Q: The target is threonyl-tRNA synthetase from Methanofollis, the enzyme that attaches threonine to its tRNA.

Its sequence here is: MERDDTRKEGLIVLGCPEAPAQVSLAVHLAHGLRRSGYVPVVTGNPSARHLLAMADPEHHYIGEMLDLDRCIEDIAAGEHDYALTFVLVHRESGVSYAGTLSVVSTGRVIAVVFGKEAEVLASLIDFECEKVVAQVVHNPMPLKKAIDRVMKWDV

The starting design, a 68-residue minibinder, is: PTEEEKAETRAEVEQLFEDLKEWVKEEKDSEYTRVLLRGVLIDLIQAANNGGPVEEELVEEYVEYFLN

Computed backbone of the complex, before any changes:
Amino acid sequence: MERDDTRKEGLIVLGCPEAPAQVSLAVHLAHGLRRSGYVPVVTGNPSARHLLAMADPEHHYIGEMLDLDRCIEDIAAGEHDYALTFVLVHRESGVSYAGTLSVVSTGRVIAVVFGKEAEVLASLIDFECEKVVAQVVHNPMPLKKAIDRVMKWDV
Amino acid sequence: PTEEEKAETRAEVEQLFEDLKEWVKEEKDSEYTRVLLRGVLIDLIQAANNGGPVEEELVEEYVEYFLN
């Protein structure tokens, strides 16, 4: 067991704020990260972060939130490192973030691909990147189950 | 959106509510239950508002509905 700064950090990269099911999915990821011994850190644009903060106003699962561009720049510059990163992919911009993070991150990167066009978006991830894919728009429950299976959180 | 698209969305949301009610009966972590429900309801309200503001009081009202 590695013991450096006491805790591992898990990053959740939010997509556009108009992504249906995104807030509930991010809550699930933060909960699973905490149960797995990670400290969740969220990044995304201000509107996406605001909606997520509204779900967890007492900070039971989500505490630190970072500006998206600054977070990516810090990782790319080697100034910060995340042991585990979930990239929420609902649009092509999410594919771009997954691609960048797959190259610059030293930890595990998982693209969580969802929405009506999830299969098309998954096909655009033609670089080496672990994926969880579900064609859901408003109902996050199938994707929640798929994540639990991949992460072994359903035990 | 077309009438077909509206019907598909309604069916998916109806299924979501059925799944949620079943999940709430089975999930024992009350803090996690509340936070996840808020997340789902925020997502649905935002979609219904076409990305407009989400009122916190409305979210809490719906959470209490599902839990009571």

What is the site like?

A: It combines helices and loops. One target loop, Pro17 to Ala21, leads into a helix bearing Gln22, Val23, Ser24, Val27, His28 and His31. Alongside lie the stretches from Leu51 to Tyr61 and from Val136 to Lys144. All structures and changes in binding described here are predictions, with nothing measured.

Q: Round 1 makes the swap L16N in the binder's first helix. What happens?

A: The modelled interface deteriorates. Leu16 rests against the target's Asn139 and Pro140, whereas asparagine meets His138 and Asn139 but leaves the proline. The binder's Glu12 also loses backbone hydrogen bonds to that loop. A nonpolar side chain probably seats this helix better, and the starting design remains the running best.

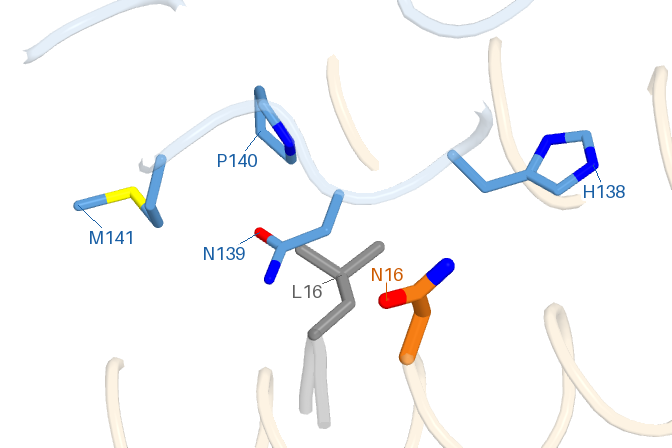
L16N beside target His138, Asn139, Pro140 and Met141, with the old side chain gray, the new one orange and target residues blue. Dashes in these pictures mark polar contacts in a single prediction; the discussion ignores those that don't recur across predictions.

Q: What about D19S, a turn further along?

A: It is predicted to be harmless, but brings no gain and is not kept. Asp19 hydrogen-bonds to the target's Asn139 and touches Met141. Serine does neither, which suggests these contacts contribute little.

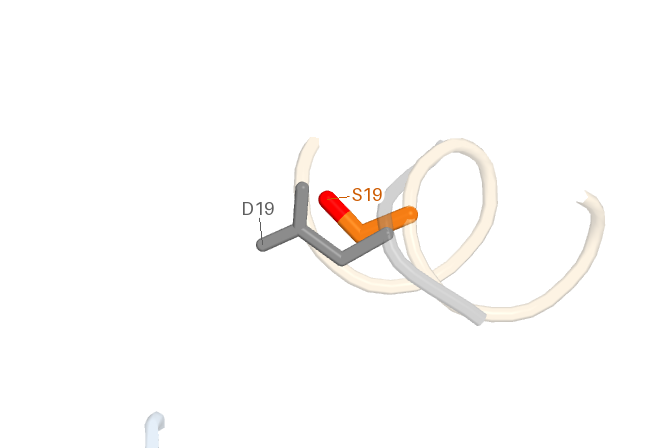
D19S, with the old binder superimposed on the new pose and no target residue near enough to draw.

Q: Round 3 combines Q15S/V35L. How does that fare?

A: The predicted effect is neutral, and the running best stands. Binder position 15 only grazes the target's Asn139 with either side chain. In the second helix, Leu35 keeps valine's contacts with target Asp56 and Tyr61 and exchanges Val27 for His60, apparently an even trade.

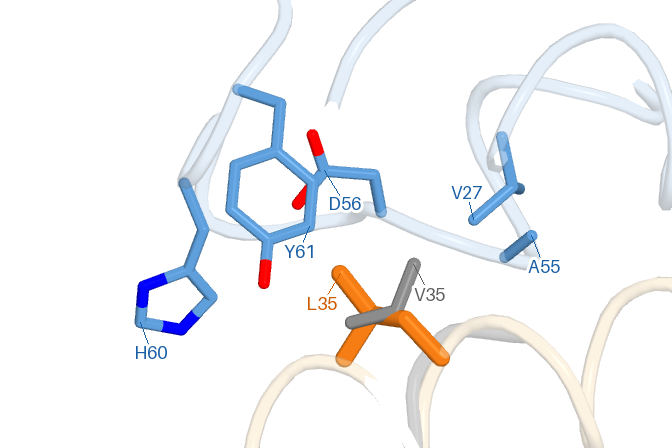
V35L among target Val27, Asp56, His60 and Tyr61.

Q: And E31K/Y32Q, at the start of the second helix?

A: The modelled interface deteriorates sharply. Lys31 removes a like-charge pairing with the target's Glu58, but forfeits Glu31's hydrogen bond to target His60. Gln32 hydrogen-bonds to the target's His31, where Tyr32 reaches His28. Either lost bond, or the missing aromatic ring, could be responsible.

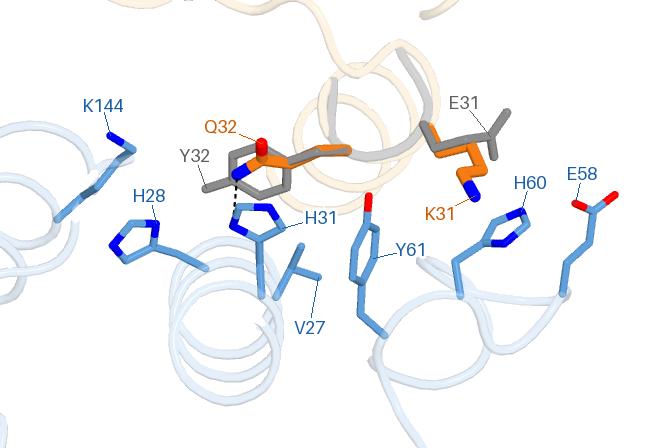
E31K/Y32Q near target His28, His31, Glu58, His60 and Tyr61.

Q: What does Y32Q/D43H do in round 5?

A: It is predicted to be very harmful. Gln32 behaves as before. Asp43, further along the same helix, hydrogen-bonds to the backbone of target Gln22, Val23 and Ser24, and to the Ser24 side chain. Those residues begin a helix, where exposed backbone NH groups suit a carboxylate. His43 gives up these bonds and turns toward the target's Pro20 and His138, plausibly a major part of the cost.

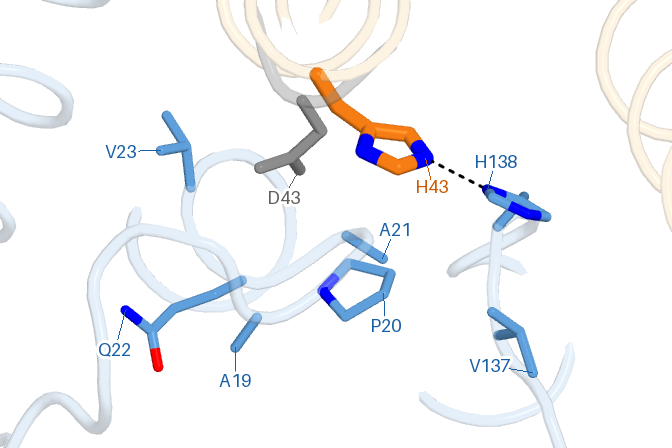
D43H with target Pro20, Ala21, Gln22, Val23 and His138.

Q: And when the pairing is E12L/D43H?

A: The predicted effect is strongly negative. In the first helix, Glu12 hydrogen-bonds to the backbone of target Val137, His138 and Asn139, while leucine finds no lasting contact. His43 retains a backbone bond only to target Val23. Both acidic side chains go together, so their shares cannot be separated.

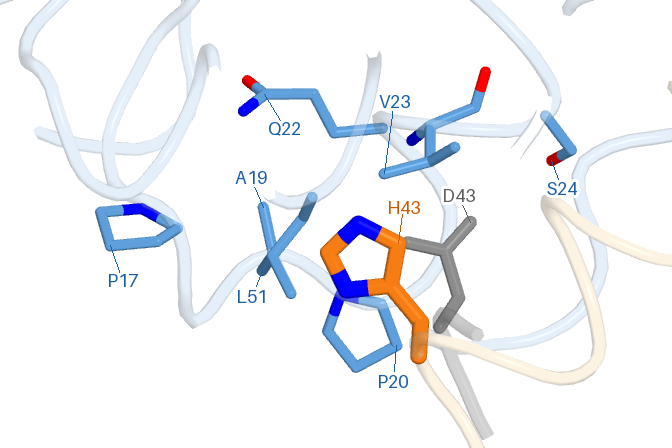
D43H with target Pro20, Gln22, Val23 and Ser24.

Q: Round 7 tries E12F alone. What is the result?

A: This swap is predicted to be harmful. Phenylalanine leans on the target's His138, but its ring cannot replace glutamate's hydrogen bonds to the loop backbone. The binder's Thr9 and Val13 also lose touch with His138.

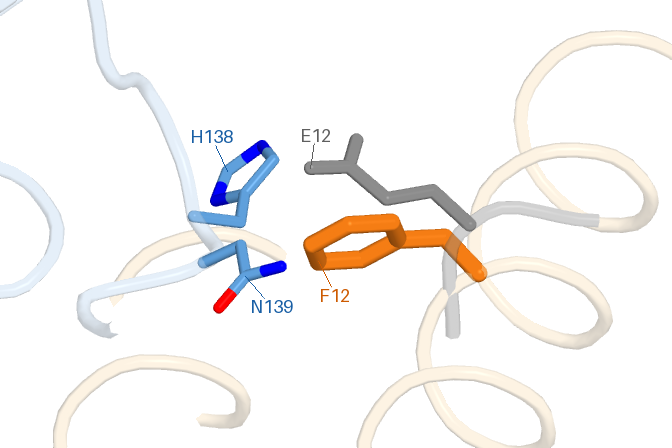
E12F by target His138 and Asn139, with the old binder overlaid on the new pose.

Q: How about E12P?

A: Here the modelled interface deteriorates greatly. Pro12 makes no persistent contact, and binder Thr9 and Val13 again leave the target's His138. Proline also lacks the backbone NH that a helix relies on, which may explain the larger penalty.

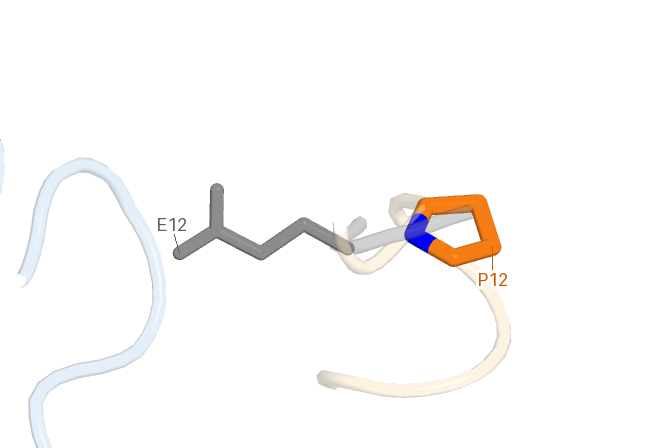
E12P, with the old binder superimposed on the new pose and no target residue within drawing range.

Q: And E12R?

A: The predicted effect is negative. Arginine finds no stable partner on the target. It is polar, but donates hydrogen bonds where glutamate accepts them, so this loop seems to call for an acceptor.

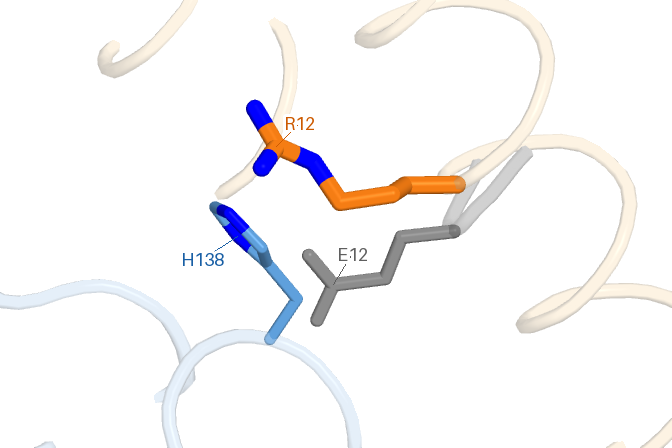
E12R near target His138, with the old binder overlaid on the new pose.

Q: Round 10 brings E31V/D43K. What follows?

A: The pair is predicted to be very harmful. Val31 touches the target's His60 and Tyr61 without a hydrogen bond. Lys43 bonds to the backbone of target Pro17 but abandons the start of the helix, whose partial positive charge would be expected to disfavor lysine.

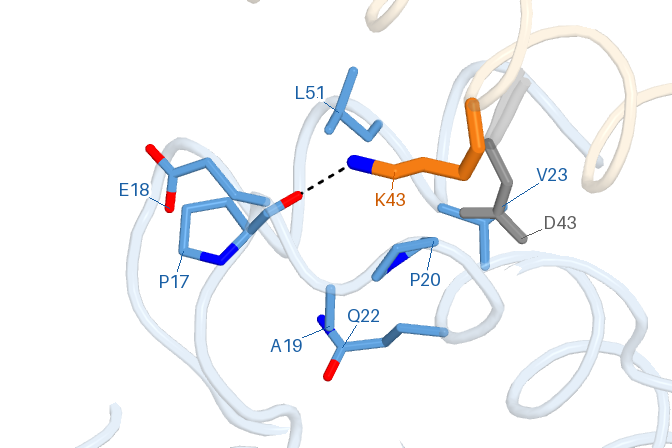
D43K among target Pro17, Pro20, Gln22 and Val23.

Q: What of D29N, in the loop between the binder's first two helices?

A: The modelled interface deteriorates. Asp29 only brushes the target's His31 and Tyr61, and asparagine holds no regular contact. The lost charge may matter, but the contacts do not explain the result.

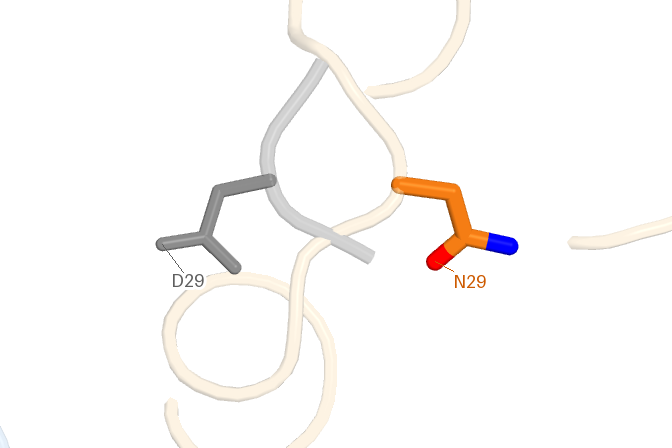
D29N, with the old binder superimposed on the new pose and no target residue close enough to show.

Q: Round 12 is E12W/D43Y. How does it compare?

A: Its predicted effect is strongly negative, so the running best is still the starting design. Trp12 lies against the target's His138, and Tyr43 against Pro20 and His138. Ring contacts appear to be a poor substitute for the backbone hydrogen bonds both carboxylates make.

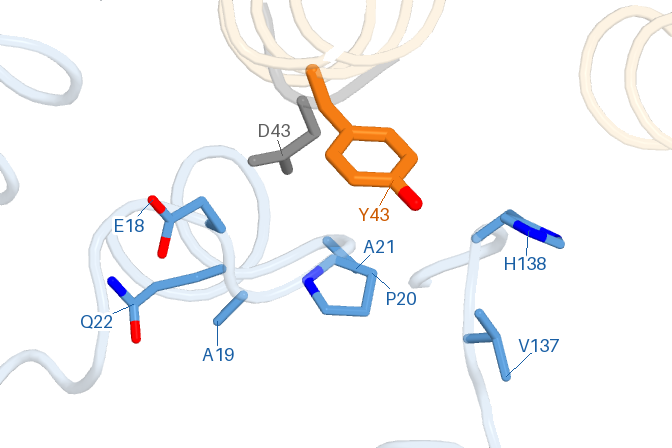
D43Y beside target Pro20, Ala21, Gln22 and His138.

Q: What happens with L36F, in the second helix?

A: The modelled interface improves, and this becomes the running best. Leu36 sits against the target's Ser24, Val27 and Lys144. Phenylalanine keeps those neighbors and also reaches His28 and Met141, while the binder's Tyr32 gains contact with target Val27. The larger, flat side chain probably fills the space between two target helices more completely.

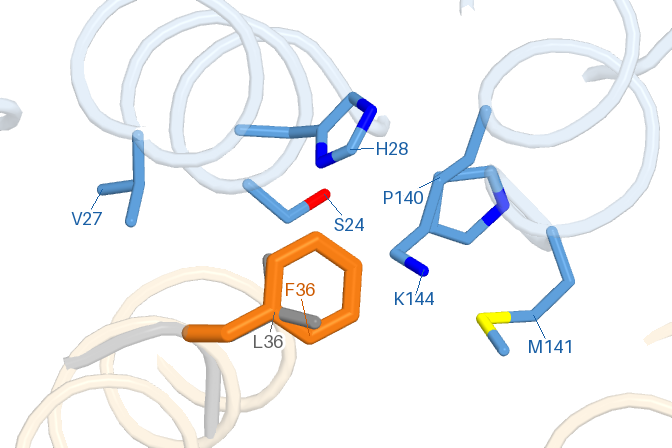
L36F among target Ser24, Val27, His28, Met141 and Lys144.

Q: With Phe36 carried forward, what does V13S do?

A: It is predicted to be harmful and is dropped. Val13 touches the target's His138, which serine fails to do, and the binder's Leu16 slips away from target Pro140. A small nonpolar group here may help steady the first helix against the loop.

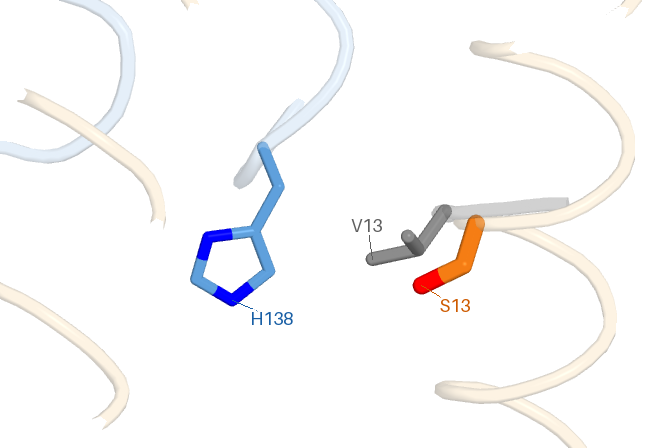
V13S next to target His138.

Q: Round 15 tries D29T/Y32S. What is the outcome?

A: The predicted effect is negative. Thr29 has no lasting target contact. Ser32 stays against the target's His31 and Tyr61, and its backbone still bonds to Tyr61, but it lacks tyrosine's contact with Val27 and hydrogen bond to His28. Shorter reach may hurt, though so may losing the binder's Asp29.

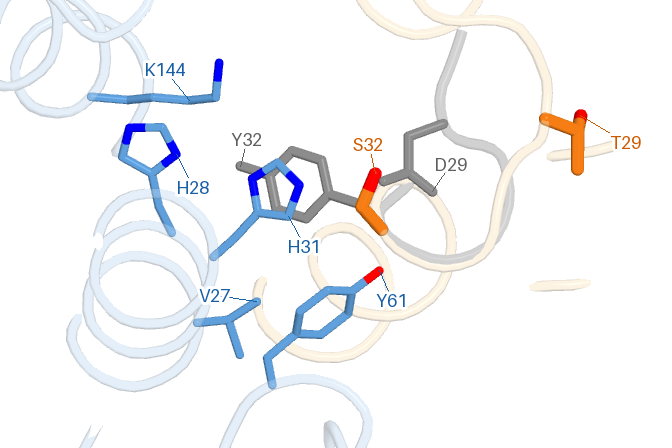
D29T/Y32S near target Val27, His28, His31 and Tyr61.

Q: And E12M/E31D?

A: With these the modelled interface deteriorates. Met12 touches the target's His138 without bonding to the loop backbone. Asp31 preserves the charge but loses the hydrogen bond to target His60, perhaps because it is shorter. Either swap could account for the decline.

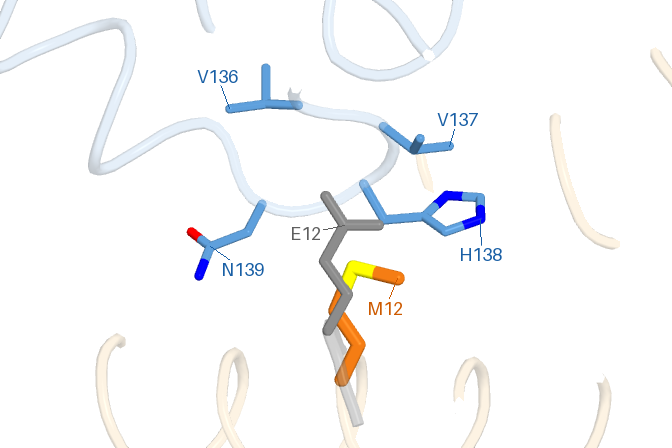
E12M beside target Val136, Val137, His138 and Asn139.

Q: How does L16P fare in round 17?

A: It is predicted to be very harmful. Like asparagine earlier, proline meets the target's His138 and Asn139 but leaves Pro140, and the binder's Glu12 lets go of target Val137. Distortion of the first helix probably adds to the cost of removing leucine.

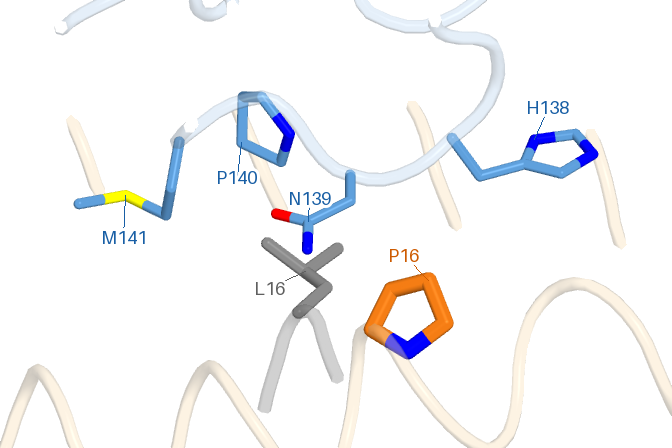
L16P beside target His138, Asn139, Pro140 and Met141.

Q: What about E31Y/D43W?

A: The modelled interface deteriorates severely. Tyr31 hydrogen-bonds to the target's Asp56 in place of His60. Trp43 rests on target Pro20 and His138 with none of aspartate's bonds to the helix, a loss that likely outweighs the new contacts.

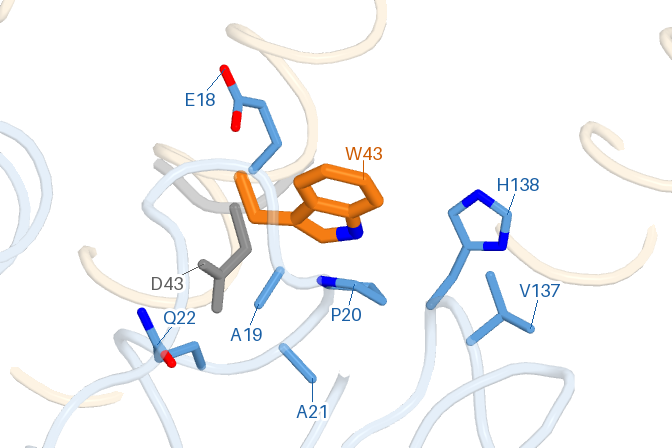
D43W with target Pro20, Ala21, Gln22 and His138.

Q: Round 19 makes T33V/Q46H, both in the second helix. What happens?

A: The predicted effect is positive, and both swaps join the running best. His46 preserves glutamine's hydrogen bond to the backbone of target Pro17 and adds close contact with Pro17 and Leu51. Binder position 33 has no regular target contact before or after. The histidine ring offers the visible explanation, but neither swap is tried alone, and Val33 could act within the binder.

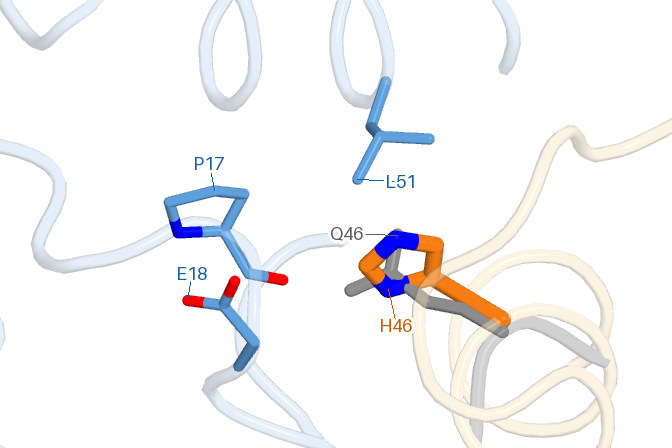
Q46H by target Pro17, Glu18 and Leu51.

Q: Which design is best overall?

A: The one carrying T33V/L36F/Q46H. Its predicted binding is far better than the starting design's, and its interface is modelled with confidence.

Its sequence is: PTEEEKAETRAEVEQLFEDLKEWVKEEKDSEYVRVFLRGVLIDLIHAANNGGPVEEELVEEYVEYFLN

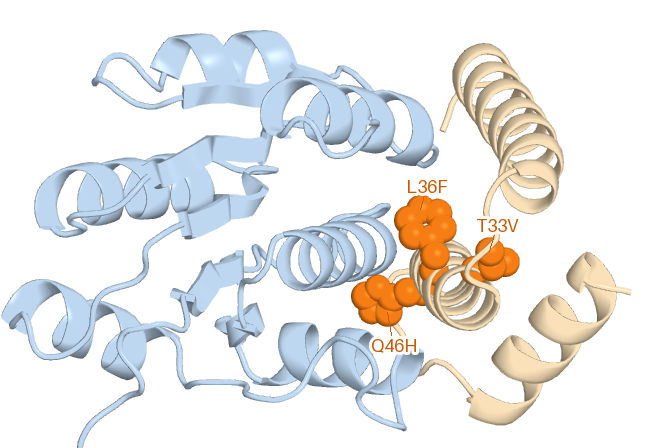
The whole final complex, with the target pale blue, the binder pale orange and the side chains changed by T33V/L36F/Q46H as orange spheres.

Q: So what does this target want from a binder?

A: The predictions favor carboxylates facing exposed target backbone: Glu12 at the loop from Val137 to Asn139, and Asp43 at the helix beginning with Gln22. Single swaps support Glu12 directly. Asp43 is only ever changed alongside another residue, but every such design is predicted to be far worse.

Around these, they favor nonpolar contact, with Val13 on the target's His138, Leu16 on its Pro140, and an aromatic Phe36 spanning its Val27, His28 and Met141. They also favor keeping the binder's Asp29. On the weaker evidence of paired swaps, they prefer Glu31 and Tyr32, long enough to hydrogen-bond to target His60 and His28 respectively, and His46 against target Pro17 and Leu51, accompanied by Val33. Binder positions 15, 19 and 35 tolerate the swaps tried.

The changes to avoid, by these predictions, are proline in the first helix, small polar side chains at positions 13 and 16, and bulky, nonpolar or positive replacements for the acids at 12 and 43.